Binder design against an Oenococcus oeni glycerophosphodiester phosphodiesterase family protein

The target is a glycerophosphodiester phosphodiesterase family protein from Oenococcus oeni.

Target sequence: YTNVFAHHGYKLVAPENTLPSFQAALNYPVNGLEMDLQMTADGELVIIHDEKIDRTSNGSGFVKDKTLSELKKLDFGSWFSKKFKNVRILTFEEYLDWLYSIDYDRMLLIELKTDHFDYPGIEKKVLQIIKKFSAAKWQIVLQ

Starting minibinder sequence: QDPARAHWGSTITFDADPAENTLDITVRAAPRRSDDDRSVSPEEVLAALQQMLADIREVYAGASIVAVSERFNDDGSAEAKLRLRFR

All structures and binding effects described here are computed predictions, not measurements.

The first trial is E58D, in the binder's first helix, and predicted affinity stays near the baseline of the starting design. Glu58 lies against target Lys124 and forms a salt bridge with it, and the shorter aspartate does both. Binder Arg5 also gains a salt bridge to target Glu123, to no clear benefit. The parent sequence, meaning the best design so far, is unchanged.

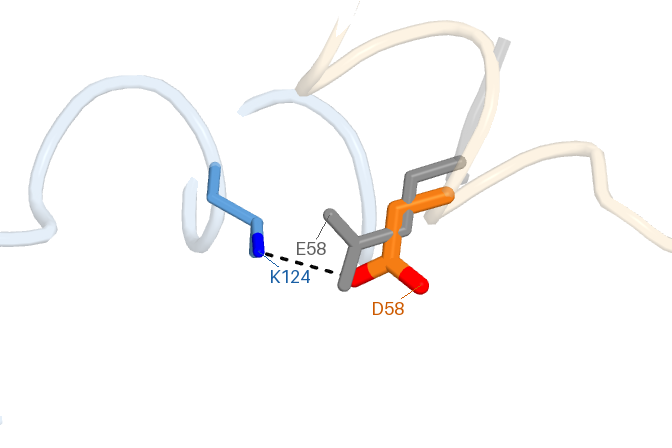
E58D beside target Lys124, with the old side chain gray, the new one orange and the target's residues blue. These views use one predicted model apiece and draw its polar contacts as dashes; a bond that most other predictions lack is treated as absent in the text.

Y60M flags a possible loss of predicted affinity. Binder Tyr60 sits in a loop and rests against target Lys131. The variant cannot be placed reliably on the target, so I can only infer that tyrosine suits the lysine's long aliphatic stem better than a flexible methionine does. Tyr60 stays.

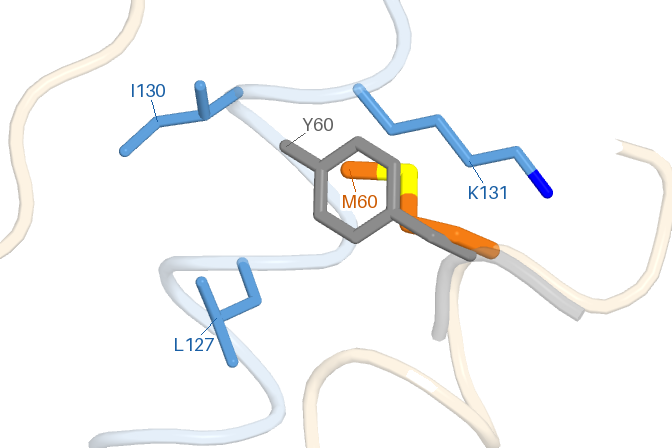
Y60M with target Leu127, Ile130 and Lys131.

With D15N/V59E, modelled binding goes down. Asp15, on the binder's first strand, only grazes target Gln139, whereas the helical Val59 nestles among target Leu127, Gln128 and Lys131. A carboxylate beside that leucine could be costly, but there is no dependable model of the complex, and the two replacements are not separated. Neither is kept.

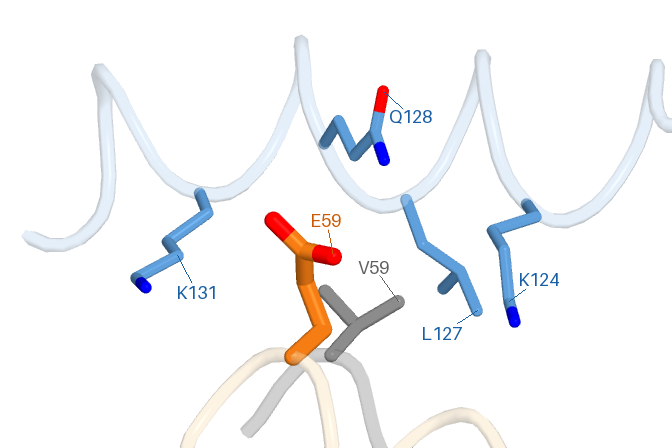
V59E among target Lys124, Leu127, Gln128 and Lys131.

Relative to the parent sequence, P3A/I12V/E58Q lowers predicted affinity sharply and is dropped. Binder Pro3, in a loop, has no stable contact. Binder Ile12 pairs its backbone with target Leu142 and leans on it too. Valine offers less hydrophobic surface there, and glutamine cannot keep the salt bridge to target Lys124. Either could matter, though the variant's placement is too uncertain to tell.

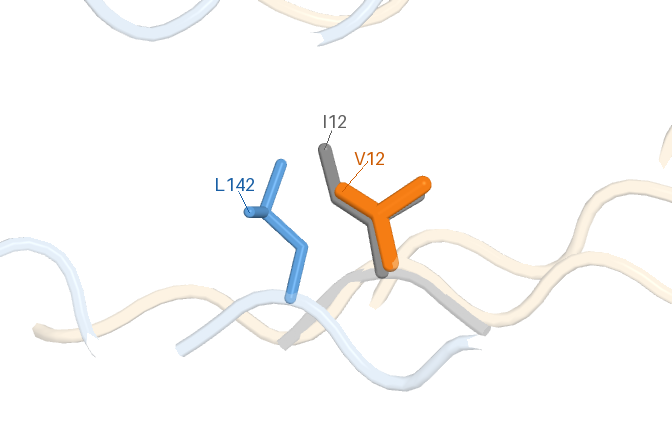
I12V beside target Leu142.

A4N/T13I/Y60V is flagged for a large loss of computed affinity. In the parent sequence, the loop residue Ala4 makes no lasting contact and the strand residue Thr13 just brushes target Ile140 and Val141. Taking the tyrosine ring away from target Lys131 would fit the Y60M result, but no trustworthy pose emerges to support that. The parent sequence stands.

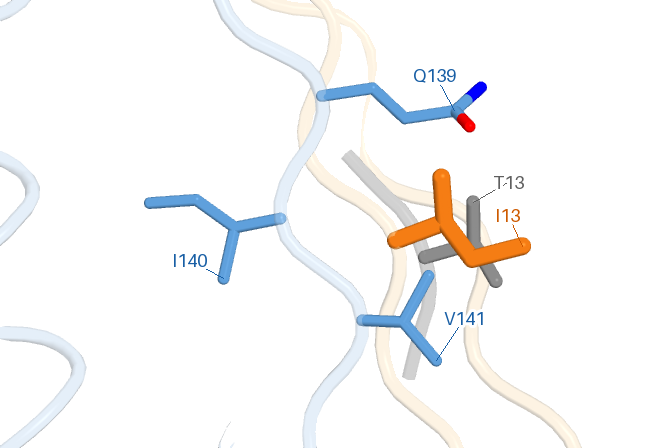
T13I with target Gln139, Ile140 and Val141.

With T11I, predicted binding stays about where it was. Thr11, on the binder's first strand, lies against target Gln143, while isoleucine only skims target Val141, Leu142 and Gln143. The added hydrophobic surface apparently finds nowhere to bury itself, and threonine is retained.

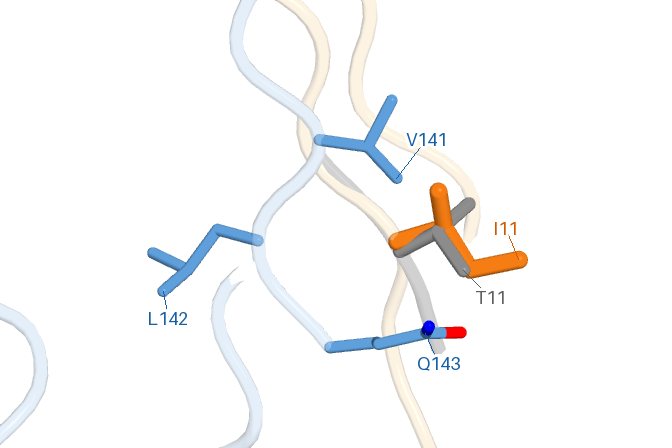
T11I alongside target Val141, Leu142 and Gln143.

Against the parent sequence, A16I/I56L greatly lowers expected affinity. Binder Ala16, on the strand, lightly touches target Ala136, and binder Ile56, on the helix, meets target Leu127. Extra bulk at the first site or altered branching at the second might spoil the fit, but without a reliable pose the contacts cannot say. Both are discarded.

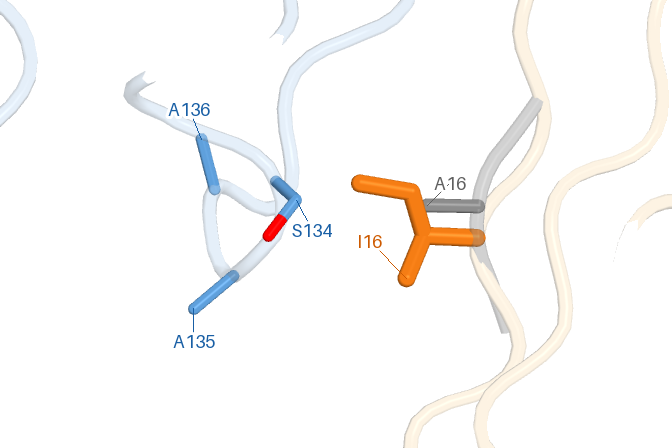
A16I, with the variant laid onto the earlier design's pose, near target Ser134, Ala135 and Ala136.

The flag on A16Y/Y60E is a steep predicted loss of affinity. It puts a large ring where alanine had slight contact with target Ala136, and removes the ring that lay on target Lys131. Glutamate could in principle pair with that lysine, but no well-defined complex shows it doing so. The pair is not carried forward.

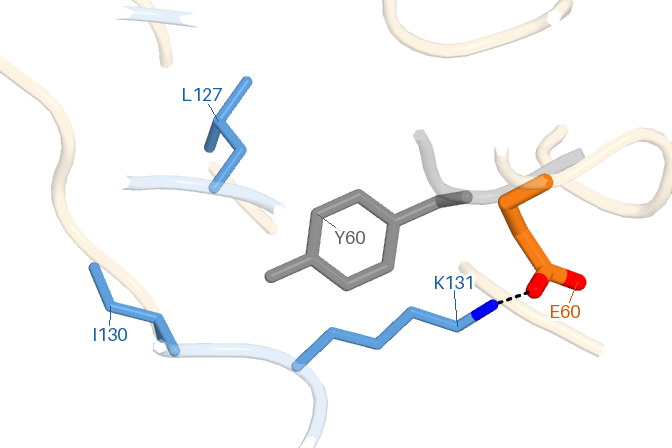
Y60E with target Leu127, Ile130 and Lys131.

With D15R/M52L, modelled binding goes up. In the binder's helix, Met52 has no persistent contact, whereas Leu52 settles against target Glu123. Arg15 makes no stable contact, and binder Thr11 eases off target Gln143. Meanwhile binder Arg5 gains contact with target Thr114, a hydrogen bond to the Asp118 backbone and a salt bridge to Glu123. A closer fit around Glu123 is a plausible cause, though neither replacement is tested alone. Both enter the parent sequence.

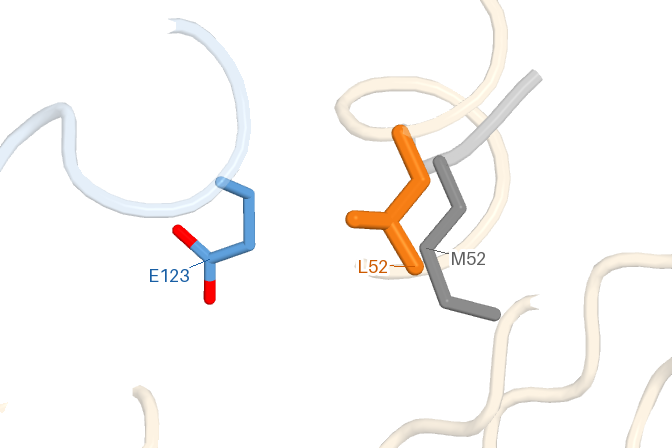
M52L beside target Glu123.

Taking that new parent sequence as the baseline, D2L raises predicted affinity and is kept. Neither residue at this loop position holds a contact with the target, so the effect appears indirect. Binder Arg32 gains a hydrogen bond to target Thr114. Binder Arg5 now bonds to target Asp118 through its own backbone, giving up its earlier hydrogen bond and salt bridge there. The contacts do not explain why leucine brings this about.

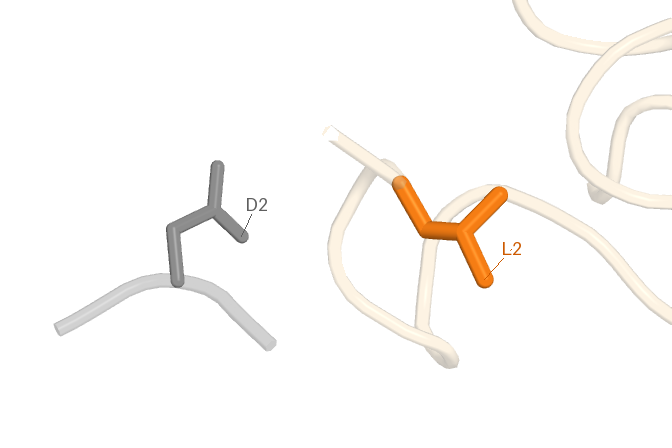
D2L, with the old binder laid onto the new pose and no target residue close enough to draw.

R32K registers as possibly neutral for computed affinity. This binder loop position trades arginine's hydrogen bond to target Thr114 for a salt bridge from lysine to target Asp115. One polar contact seems to be worth about as much as the other, and Arg32 remains.

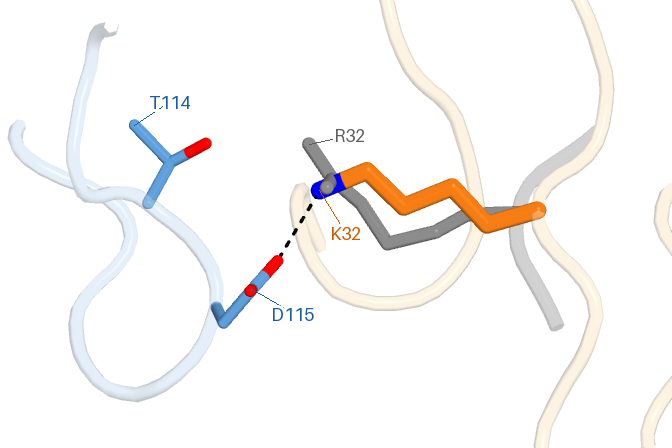
R32K with target Thr114 and Asp115.

With I12V/D55E/E58K, predicted binding falls a long way. Val12 keeps the backbone pairing with target Leu142 but loses the packing. On the binder's helix, Glu55 only brushes target Lys124, where Asp55 lay against it, and Lys58 loses the salt bridge, as expected of a positive charge facing another. Binder Arg5, Arg32 and Leu52 lose contacts too. No single replacement can be blamed, and none is kept.

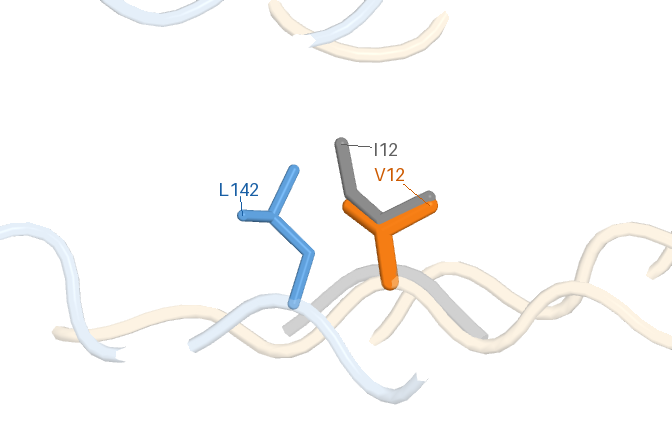
I12V next to target Leu142.

Compared with the parent sequence, A4V/R5Q/E58D lowers modelled affinity greatly and is set aside. Val4 loses alanine's faint touch on target Asp118. Arg5 reaches target Thr114, Asp118 and Glu123, while Gln5 merely grazes Asp118, and contacts made by binder Arg32 and Leu52 also go. Asp58 still pairs with target Lys124 and was neutral earlier, so I suspect the loop replacements.

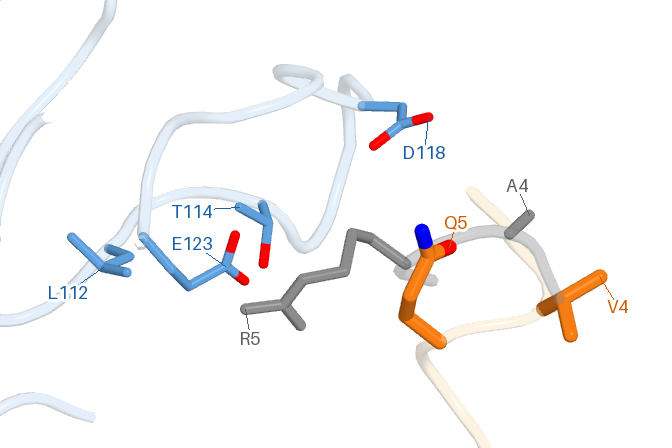
R5Q and A4V with target Leu112, Thr114, Asp118 and Glu123.

R5Q/F14Q is flagged as making little apparent difference to predicted affinity. This time Gln5 lies against target Thr114, Asp118 and Tyr119, hydrogen bonding with the last two, so arginine is not indispensable. On the strand, Gln14 keeps the backbone pairing with target Ile140 but loses phenylalanine's reach to Leu127 and Ile130. Binder Ile12 takes over from Ile56 on target Leu127, and binder Thr13 and Arg15 close onto target Val141 and Gln139. Gains and losses seem to cancel, and the parent sequence is unchanged.

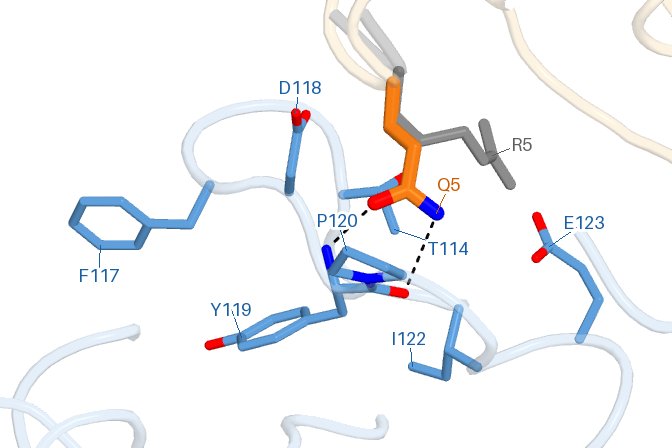
R5Q among target residues including Thr114, Asp118, Tyr119 and Glu123.

With A4S/T13V/F14P, computed binding goes up by a large margin. Ser4 adds a hydrogen bond to target Asp118, and Val13 makes hydrophobic contact with target Val141, which threonine only skimmed. Pro14 stays against target Ile140, although it has no amide hydrogen and the backbone pairing there is lost. Binder Ser10 and Ile12 close in on target Glu123, while binder Ile56 and Val59 give up packing against target Leu127 and Lys131, respectively. The loop and strand seem to seat better, but the credit belongs to the set, and all three join the parent sequence.

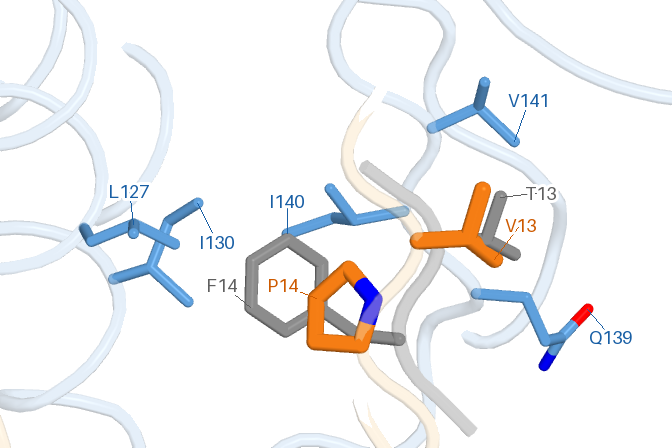
F14P and T13V with target Leu127, Ile130, Gln139, Ile140 and Val141.

Against this updated parent sequence, T11I lowers predicted affinity severely. Thr11 has only glancing contacts, but Ile11 presses on target Leu127 and Leu142 and pairs with the Leu142 backbone, the role binder Ile12 had. The pose shifts as though the strand slips by one residue, and binder Ser4, Arg5 and Ser10 lose their hydrogen bonds to target Asp118 and Glu123. A replacement that was neutral in the starting design now seems to favor a competing register, and it is rejected.

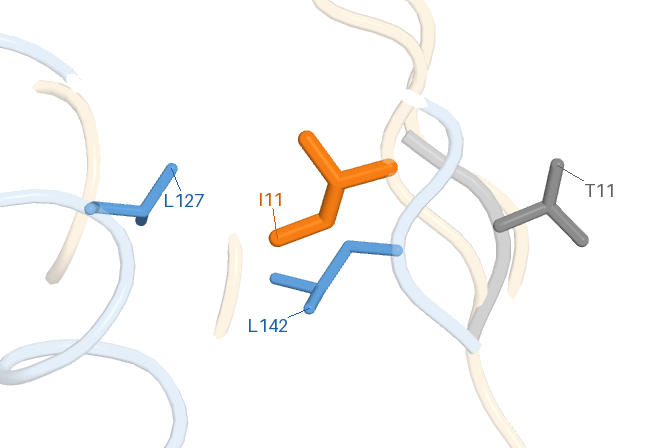
T11I, with the old binder laid onto the new pose, beside target Leu127 and Leu142.

W8F/T11I carries a flag for a possible drop in modelled affinity. Neither aromatic residue at strand position 8 has a lasting contact. Ile11 again moves onto target Leu127 and Leu142, the pose shifts, and the same hydrogen bonds disappear. New contacts from binder Pro3 to target Asp118, and from binder Ser4 to target Asp115 and His116, may cushion the loss. Neither replacement is adopted.

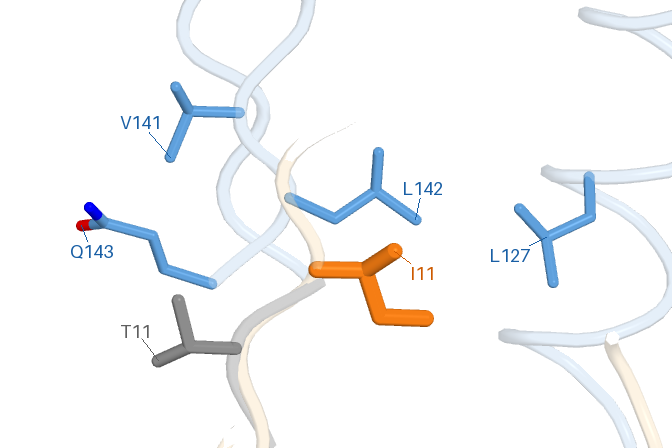
T11I with target Leu127, Val141, Leu142 and Gln143.

With P14A/R15N, expected binding goes down. Ala14 restores the backbone pairing with target Ile140 but loses proline's packing there. Arg15 by now lies along target Gln139 and hydrogen bonds to the Ile140 backbone, whereas the shorter Asn15 scarcely reaches Gln139. Binder Ile12 also leaves target Leu127. The regained pairing apparently cannot pay for these losses, so the parent sequence holds.

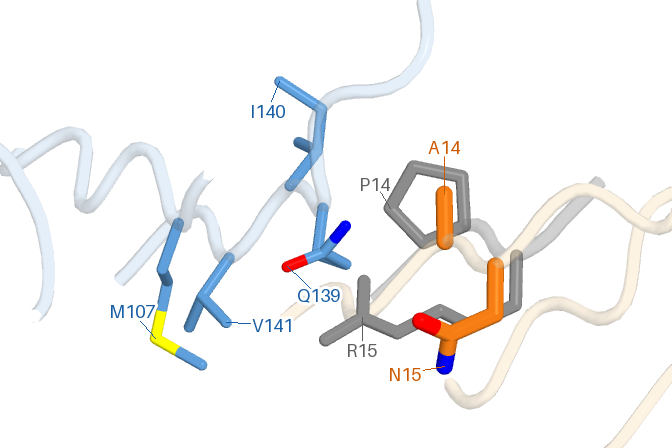
R15N and P14A with target Met107, Gln139, Ile140 and Val141.

With the parent sequence as the baseline, Y60W lowers predicted affinity steeply. Tryptophan keeps tyrosine's contact with target Lys131 and adds Ile130, but the binder adopts a different pose. I infer that the larger ring is accommodated at the expense of the wider interface. Tyrosine is retained.

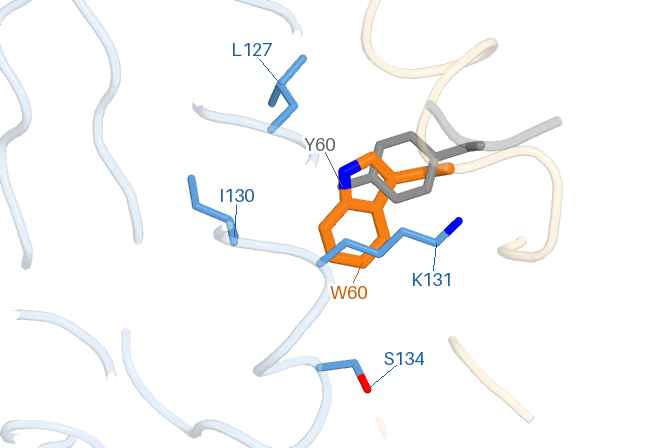
Y60W with target Leu127, Ile130, Lys131 and Ser134.

The best design overall carries D2L/A4S/T13V/P14 replacing Phe14/D15R/M52L. It is predicted to bind far better than the starting design, and its interface is modelled with confidence.

Final sequence: QLPSRAHWGSTIVPRADPAENTLDITVRAAPRRSDDDRSVSPEEVLAALQQLLADIREVYAGASIVAVSERFNDDGSAEAKLRLRFR

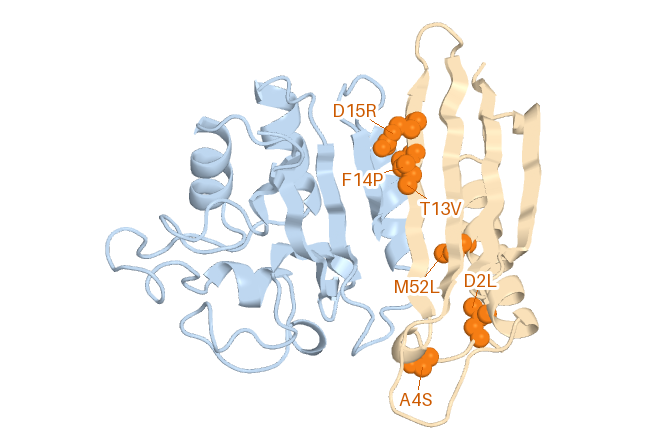
The whole final complex, with the target pale blue, the binder pale orange and the side chains that differ from the start as orange spheres.

The predictions favor a binder strand laid along target Gln139 to Leu142. Binder Ile12 pairs with the target Leu142 backbone and supplies hydrophobic bulk, compact nonpolar Val13 and Pro14 cover target Val141 and Ile140, and the long Arg15 reaches target Gln139. Around target Thr114, Asp115, Asp118 and Glu123, they favor hydrogen bond donors and positive charge, supplied by binder Ser4, Arg5, Ser10 and either arginine or lysine at position 32. Leucine at binder position 2 seems to help indirectly.

On the binder's helix and the adjoining loop, the favored arrangement is Leu52 against target Glu123, an acidic residue at 58 for target Lys124, a nonpolar Val59 by target Leu127, and Tyr60 on target Lys131. The predictions argue against replacing that tyrosine, and against isoleucine at position 11 where it can shift the strand's register. With less certainty, since these came only in combinations, they also disfavor trimming binder Ile12, adding bulk at 16, reversing the charge at 58 and placing an acid at 59.